Nanobody substitutions at the surface of a bacterial glutaredoxin

The target is a bacterial glutaredoxin: MELQDKIKKEISDNSVMLYMKGTKEMPMCGFSATVVKILNNHNISYKAVNVLEDPNIRVELSNLSNWPTIPQLFVNGELVGGCDIALDLHNSGQLKNILDKAI

The starting nanobody, numbered sequentially along its chain, is: QVQLVESGGGLVQAGGSLRLSCAASGFTSRIHFMAWFRRAPGKEREFVAAILLNVGLTYYADSVKGRFTISRDHAKNTVSLQMNSLRPEDTAVYYCAALEGGSGRGISLEQYNYWGQGTRVTVSA

This is the structural model for those sequences.
């Protein structure tokens, strides 16, 4: 399976999908850490992929999503955005509504 | 090819309202933001409002916050700007813009790839 097809399948198979630097347990940049904290605060189950394990993941993901930066958060197969967007949605209360539709 | 056509400009008295529309053709899923910018006589183009199309998250310049509302009509593939409580300083040419492949919050002029021709709004005292 080609890497892009694997990424598409990951996004479609997981209601909440996060591409990040590092792991849930050990985020490796401040932006990724922020999204992890936000998602933990909503007490939801999600899949995370550490893009640092294979630099091709970042390239193929950004080509697919047309979003050039990490982290990238997907809900129900749709790109929500990166750190700034996730934070703005969290602070406005809109993120809860988006996440509730995934459960 | 993305093309943007603005409409709804005109002459209105201070305190009045006006609704601008931006019809997009050639629209793709690669467009993340649409926005309105404006250029007042003798001034540089400035940010007015933006909308992140996928989730509907909106951003406004401080000068228009509470008076202007950006919205999206999925059925007609249009973005609108409702302008209430208009003031003479809102007089400008209003431009619709679209951002392909952007990130962040979509509020910076330099990010935008596609521009409409503009529609004139004149607010009389």

All structures and binding effects described here come from computation rather than measurement.

1. R30Q, L57W and E100Q, one in each of the binder's CDR loops, are together predicted to destabilize the complex severely. In the starting design, which remains the baseline, Arg30 hydrogen-bonds to target Asn66, Leu57 rests against target Ile85 and Leu89, and Glu100 grazes Asn66. The variant cannot be placed reliably on the target. Tryptophan may be too bulky for the leucine's spot, but the three effects cannot be separated.

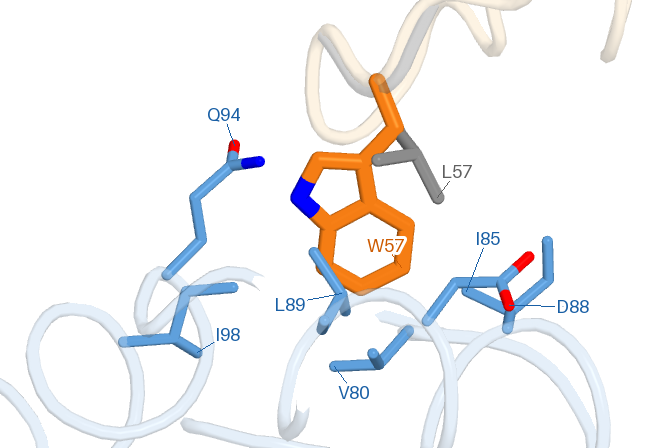
L57W overlaid on the earlier pose, with the old side chain gray, the new one orange and target residues, including Ile85 and Leu89, blue. These views use one predicted model apiece and draw its polar contacts as dashes; a bond that most other predictions lack is treated as absent in the text.

2. Combining R30N, L57N and G101Q is also predicted to destabilize the complex greatly. No dependable binding geometry emerges. Asparagine puts a polar amide where Leu57 meets hydrophobic target side chains, and glutamine replaces a flexible CDR3 glycine beside target Asn66. Either could be costly, as could the change at binder position 30.

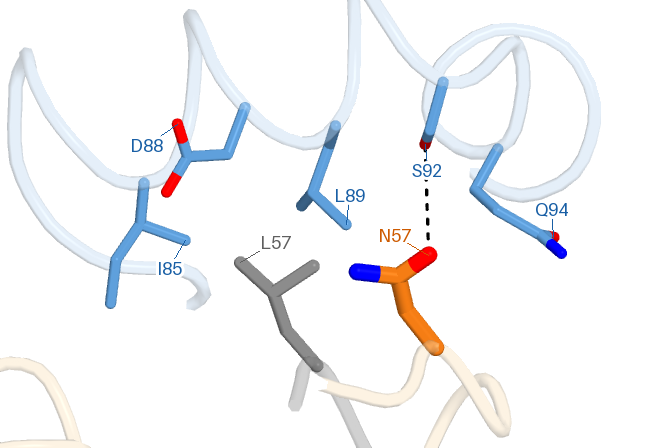
L57N beside target Ile85, Asp88 and Leu89.

3. R105K, in CDR3, is predicted to destabilize the complex strongly. Arg105 lies against target Asp84 and forms a salt bridge with Asp88, whereas the lysine variant has no convincing placement. Since lysine keeps the positive charge, this acidic patch probably also calls for the reach and hydrogen-bonding geometry of arginine's flat guanidinium group.

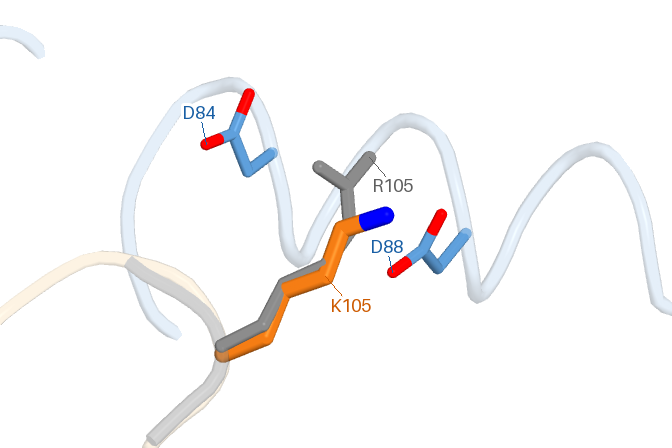
R105K with target Asp84 and Asp88.

4. With S108T, further along CDR3, the predicted stability of the complex is essentially unchanged. Neither serine nor threonine makes a lasting contact with the target, so the extra methyl group seems to have nothing to act on. The baseline keeps Ser108.

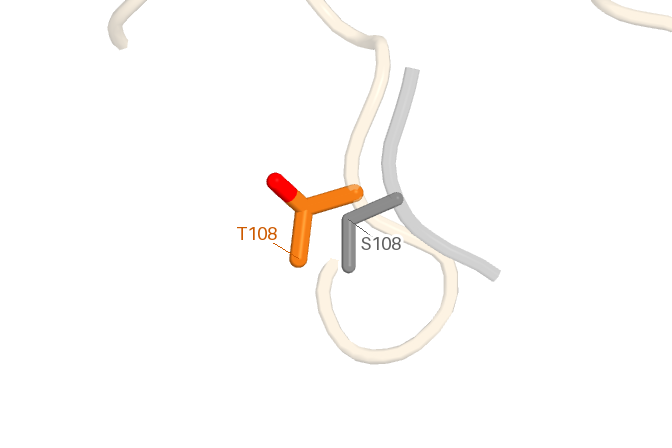
S108T, with no target residue near enough to be drawn.

5. G101R, in CDR3, is predicted to stabilize the complex and is carried forward. Gly101 only brushes target Asn66, and arginine does little more, lightly touching Asn66 and Pro68. The clearer gains are next door, where the backbones of binder Glu100 and Gly102 now hydrogen-bond to Asn66. Replacing a flexible glycine may favor a loop shape that presents those backbone groups to the target.

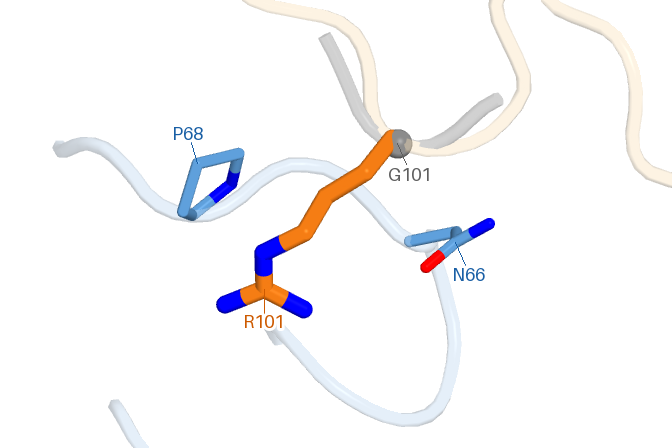
G101R near target Asn66 and Pro68.

6. Together, L52Y in CDR2 and G104S and Q111E in CDR3 are predicted to stabilize the complex further, and all three enter the baseline. Where Leu52 meets only target Ile85, tyrosine also reaches Trp67 and Val80 and hydrogen-bonds to the Val80 backbone. Ser104 turns glycine's glancing contacts into a hydrogen bond with target Asp84. Binder position 111 has no persistent contact before or after. The first two substitutions are thus plausible contributors, although this variant alone cannot divide the credit.

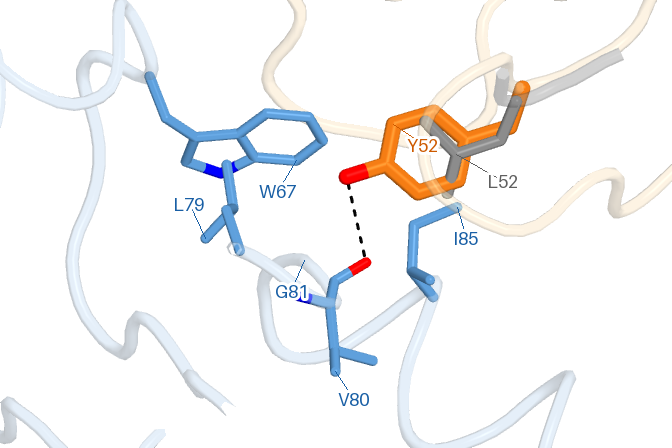
L52Y among target Trp67, Val80 and Ile85.

7. For N54P, in CDR2, the prediction is a large destabilization. Asn54 hydrogen-bonds to the backbone of Leu79, in a target strand, while proline scarcely touches that residue. Binder Phe33 also loses its contact with target Trp67. Proline has no hydrogen-bond donor and restricts the backbone, so it may both remove an anchor and distort the loop.

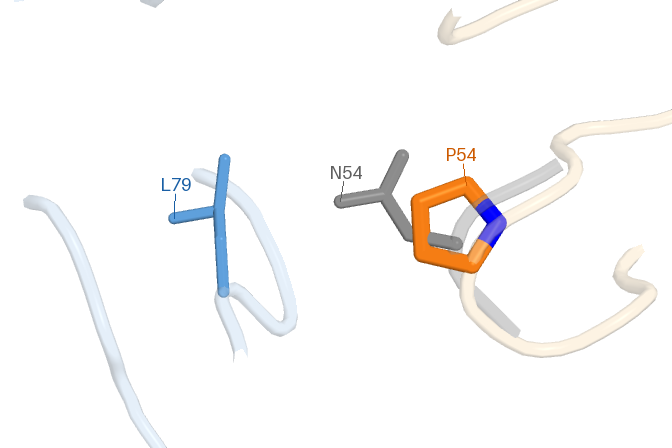
N54P next to target Leu79.

8. R101N is predicted to leave the complex about as stable as before, and the baseline keeps arginine. In that baseline Arg101 rests on target Pro68. Asparagine merely skims target Asn66, and binder Arg30 loses a hydrogen bond to Asn66. That these losses are tolerated fits the idea that the gain in variant 5 owes more to replacing glycine than to adding a charge.

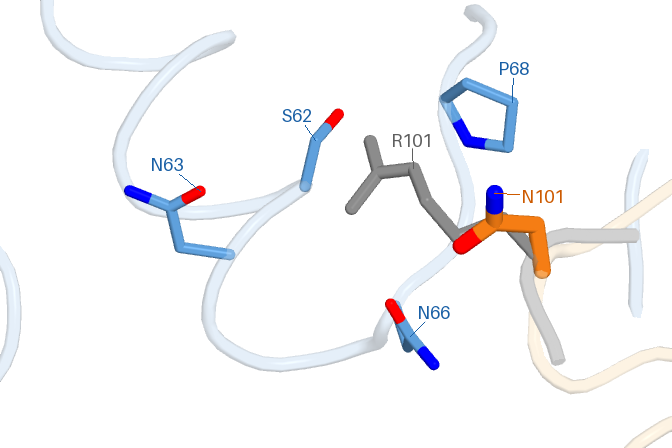
R101N with target Ser62, Asn63, Asn66 and Pro68.

9. Y52L, which restores the original CDR2 leucine, is predicted to destabilize the complex sharply. Leucine still meets target Ile85 but gives up the packing with Trp67 and Val80 and the bond to the Val80 backbone. A new hydrogen bond from binder Arg30 to the backbone of target Leu64 does not compensate. Because binder Ser104 and Glu111 stay in place, this reversion isolates Tyr52 as a major contributor to the baseline.

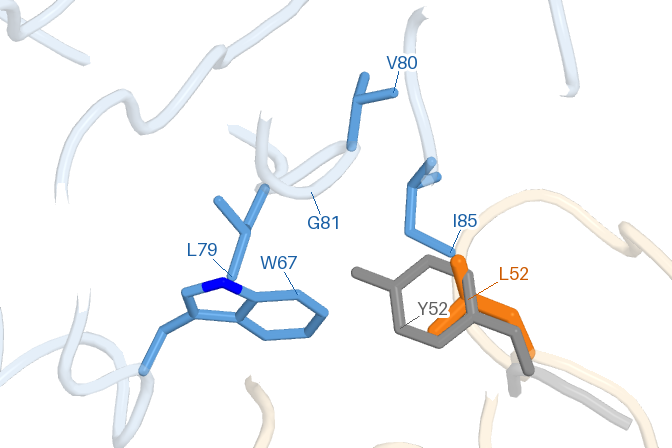
Y52L facing target Trp67, Val80 and Ile85.

10. R105G brings a severe predicted destabilization. In the current baseline, Arg105 lies against both Asp84 and Asp88 of a target helix and forms salt bridges with them. Glycine has no side chain to do either job, and the variant's position on the target becomes uncertain. Together with variant 3, this marks the arginine as a likely anchor.

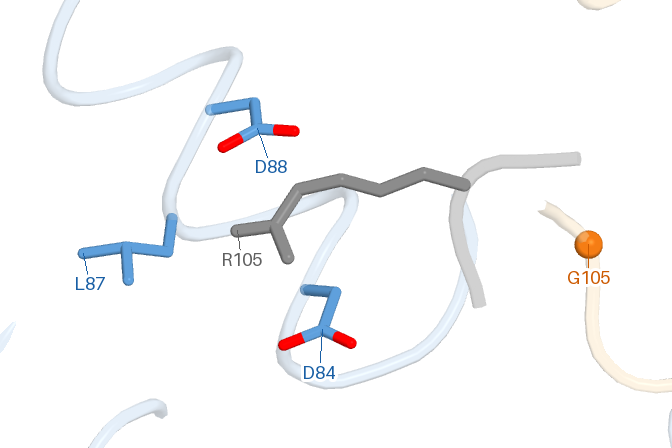
R105G overlaid on the earlier pose, with target Asp84, Leu87 and Asp88.

11. Y52H is predicted to destabilize the complex greatly. Histidine preserves the hydrogen bond to the backbone of target Val80 and the contact with Ile85, but its smaller, more polar ring no longer packs against Trp67 or Val80. Binder Arg30 also loses hydrogen bonds to target Asn63 and Asn66. The backbone bond appears insufficient without tyrosine's broad hydrophobic contact.

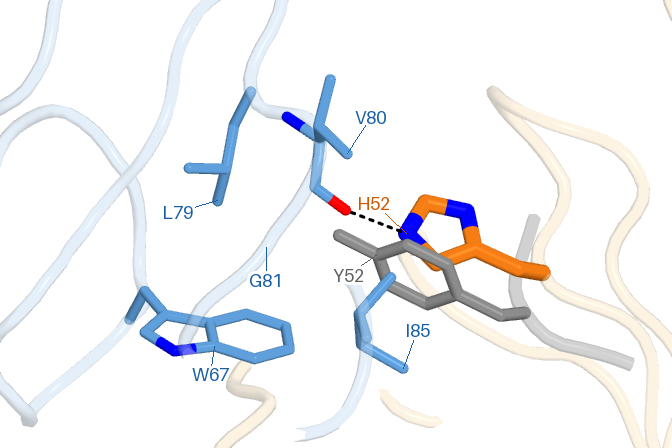
Y52H beside target Trp67, Val80 and Ile85.

12. Y59H, in CDR2, is predicted to destabilize the complex, though less than the preceding substitution. Tyr59 sits against target Ile85 and Asp88 and hydrogen-bonds to the aspartate, which the shorter histidine hardly reaches. Binder Arg105 also loses its hold on target Asp84, and binder Arg30 loses a hydrogen bond to target Asn66. Tyrosine may therefore help seat the wider interface.

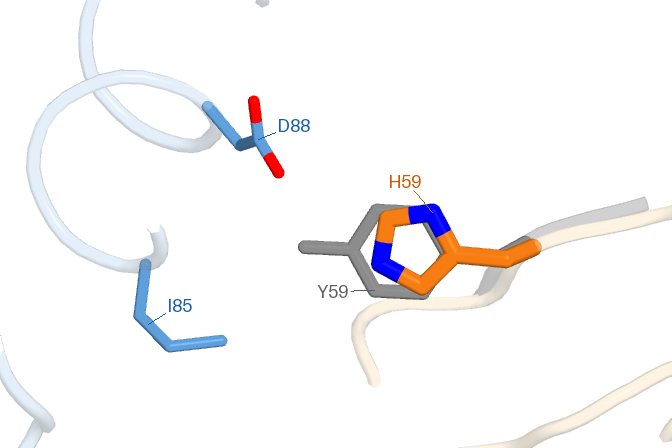
Y59H with target Ile85 and Asp88.

13. The combination of R30A, H32E and R105K is predicted to be strongly destabilizing. It replaces the CDR1 side chains that engage the target around Asn66 and Trp67, along with the arginine facing the target's aspartates, and no trustworthy arrangement results. R105K is very damaging by itself in variant 3, so this result says little about either CDR1 substitution.

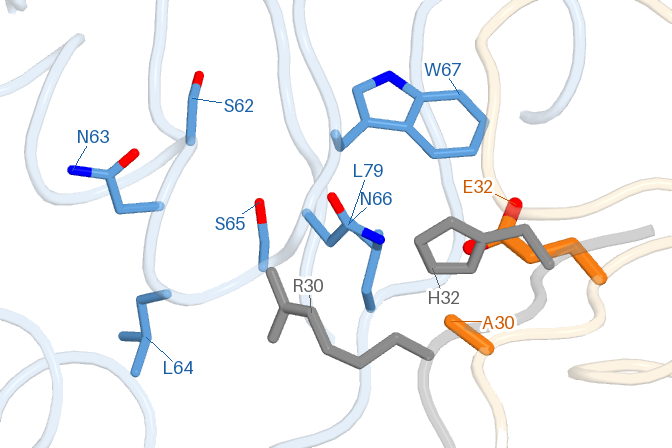
H32E and R30A near target Asn63, Ser65, Asn66 and Trp67.

14. With Y52P, the complex is predicted to be heavily destabilized. Proline has neither the aromatic ring that covers target Trp67, Val80 and Ile85 nor a hydroxyl for the Val80 backbone, and it may also strain CDR2. The variant's placement is too uncertain to show which matters more.

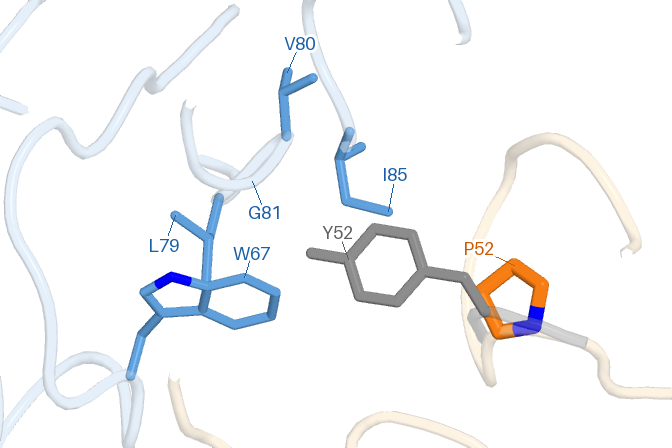
Y52P overlaid on the earlier pose, with target Trp67, Val80 and Ile85.

15. Y52H, N54P and S104T are jointly predicted to destabilize the complex by a wide margin. His52 retains only the bond to the backbone of target Val80, Pro54 loses the bond to target Leu79, and Thr104 loses the one to target Asp84. Binder Arg30 trades contacts with target Asn63 and Asn66 for a salt bridge with Glu78. The first two substitutions are each harmful alone, so threonine's own cost is unknown.

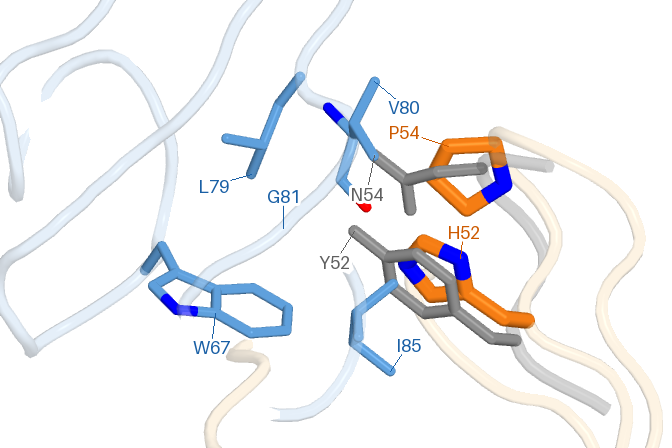
Y52H and N54P beside target Trp67, Leu79, Val80 and Ile85.

16. H32V, in CDR1, is predicted to destabilize the complex severely. His32 hydrogen-bonds to the backbone of target Ser65 and Asn66 and nestles against Asn66 and Trp67. With valine, no reliable binding mode is found. A short, branched, nonpolar side chain presumably cannot replace a ring that offers both a flat face and polar nitrogens.

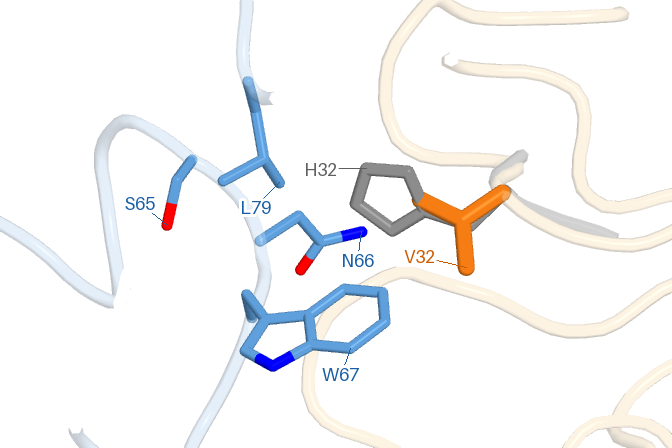
H32V overlaid on the earlier pose, with target Ser65, Asn66 and Trp67.

17. F33R, at the next CDR1 position, gives a large predicted destabilization. Arginine touches target Trp67 as phenylalanine does, but binder His32 and Tyr52 both lose contact with that tryptophan, and binder Ser104 loses its bond to target Asp84. A flexible, charged side chain seems to upset the surrounding aromatic cluster even while keeping its own contact.

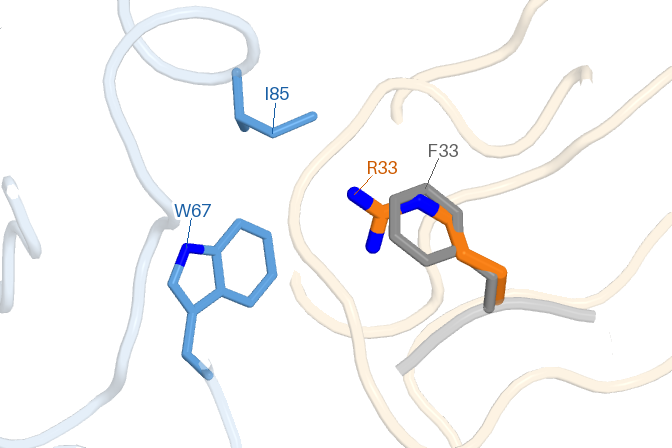
F33R with target Trp67 and Ile85.

18. V55Y and L57F in CDR2, with E100Y in CDR3, are predicted to destabilize the complex. Binder position 55 keeps target Ile98 but exchanges Leu89 for Val80. Position 57 keeps target Leu89 but leaves Ile85 for the polar Asp88 and Ser92. Tyr100 leans on target Asn66 without the backbone hydrogen bond that Glu100 makes. The larger rings appear to shift contacts without improving the fit, though none can be blamed individually.

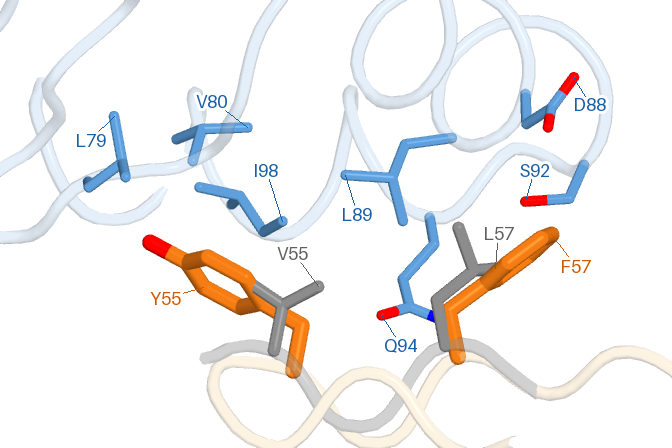
V55Y and L57F among target Val80, Asp88, Leu89, Ser92 and Ile98.

19. R30K, in CDR1, is predicted to stabilize the complex and joins the baseline. Arg30 hydrogen-bonds to target Asn63 and Asn66 and lies against the latter, whereas lysine has only a faint contact with target Glu78. The contacts do not explain the gain. The result does suggest that Arg30's bonds are dispensable here, so their loss is a weak explanation for earlier destabilizations.

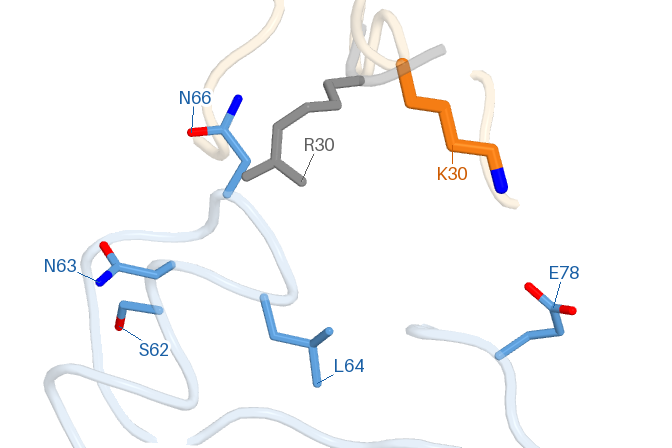
R30K with target Asn63, Asn66 and Glu78.

The best design overall is variant 19, which carries R30K, L52Y, G101R, G104S and Q111E. Its interface is modelled with confidence, and its complex is predicted to be far more stable than the starting one.

Its sequence is: QVQLVESGGGLVQAGGSLRLSCAASGFTSKIHFMAWFRRAPGKEREFVAAIYLNVGLTYYADSVKGRFTISRDHAKNTVSLQMNSLRPEDTAVYYCAALERGSSRGISLEEYNYWGQGTRVTVSA

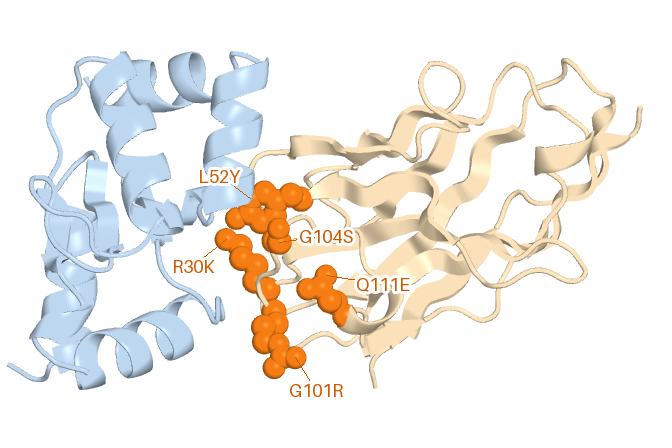
The whole final complex, with the target pale blue, the binder pale orange and the side chains that differ from the start as orange spheres.

The predictions favor a binder that gathers aromatic rings around target Trp67, Val80 and Ile85. Binder position 52 does best with tyrosine, which combines broad packing with a hydrogen bond to the target backbone, supported by phenylalanine at 33 and histidine at 32. Opposite target Asp84 and Asp88, the predictions favor arginine at binder position 105 and tyrosine at 59, with serine at 104 a plausible helper. Binder Asn54 supplies a hydrogen bond to the target strand at Leu79.

Aliphatic binder residues at 55 and 57 appear to suit target Ile85, Leu89 and Ile98, although these positions are only varied in combination. Position 101 accepts arginine or asparagine, position 30 prefers lysine to arginine, and positions 108 and 111 make no lasting contact.

The predictions argue against proline at binder position 52 or 54, smaller replacements for Tyr52 or Tyr59, valine at 32, arginine at 33, and even the conservative exchange of Arg105 for lysine.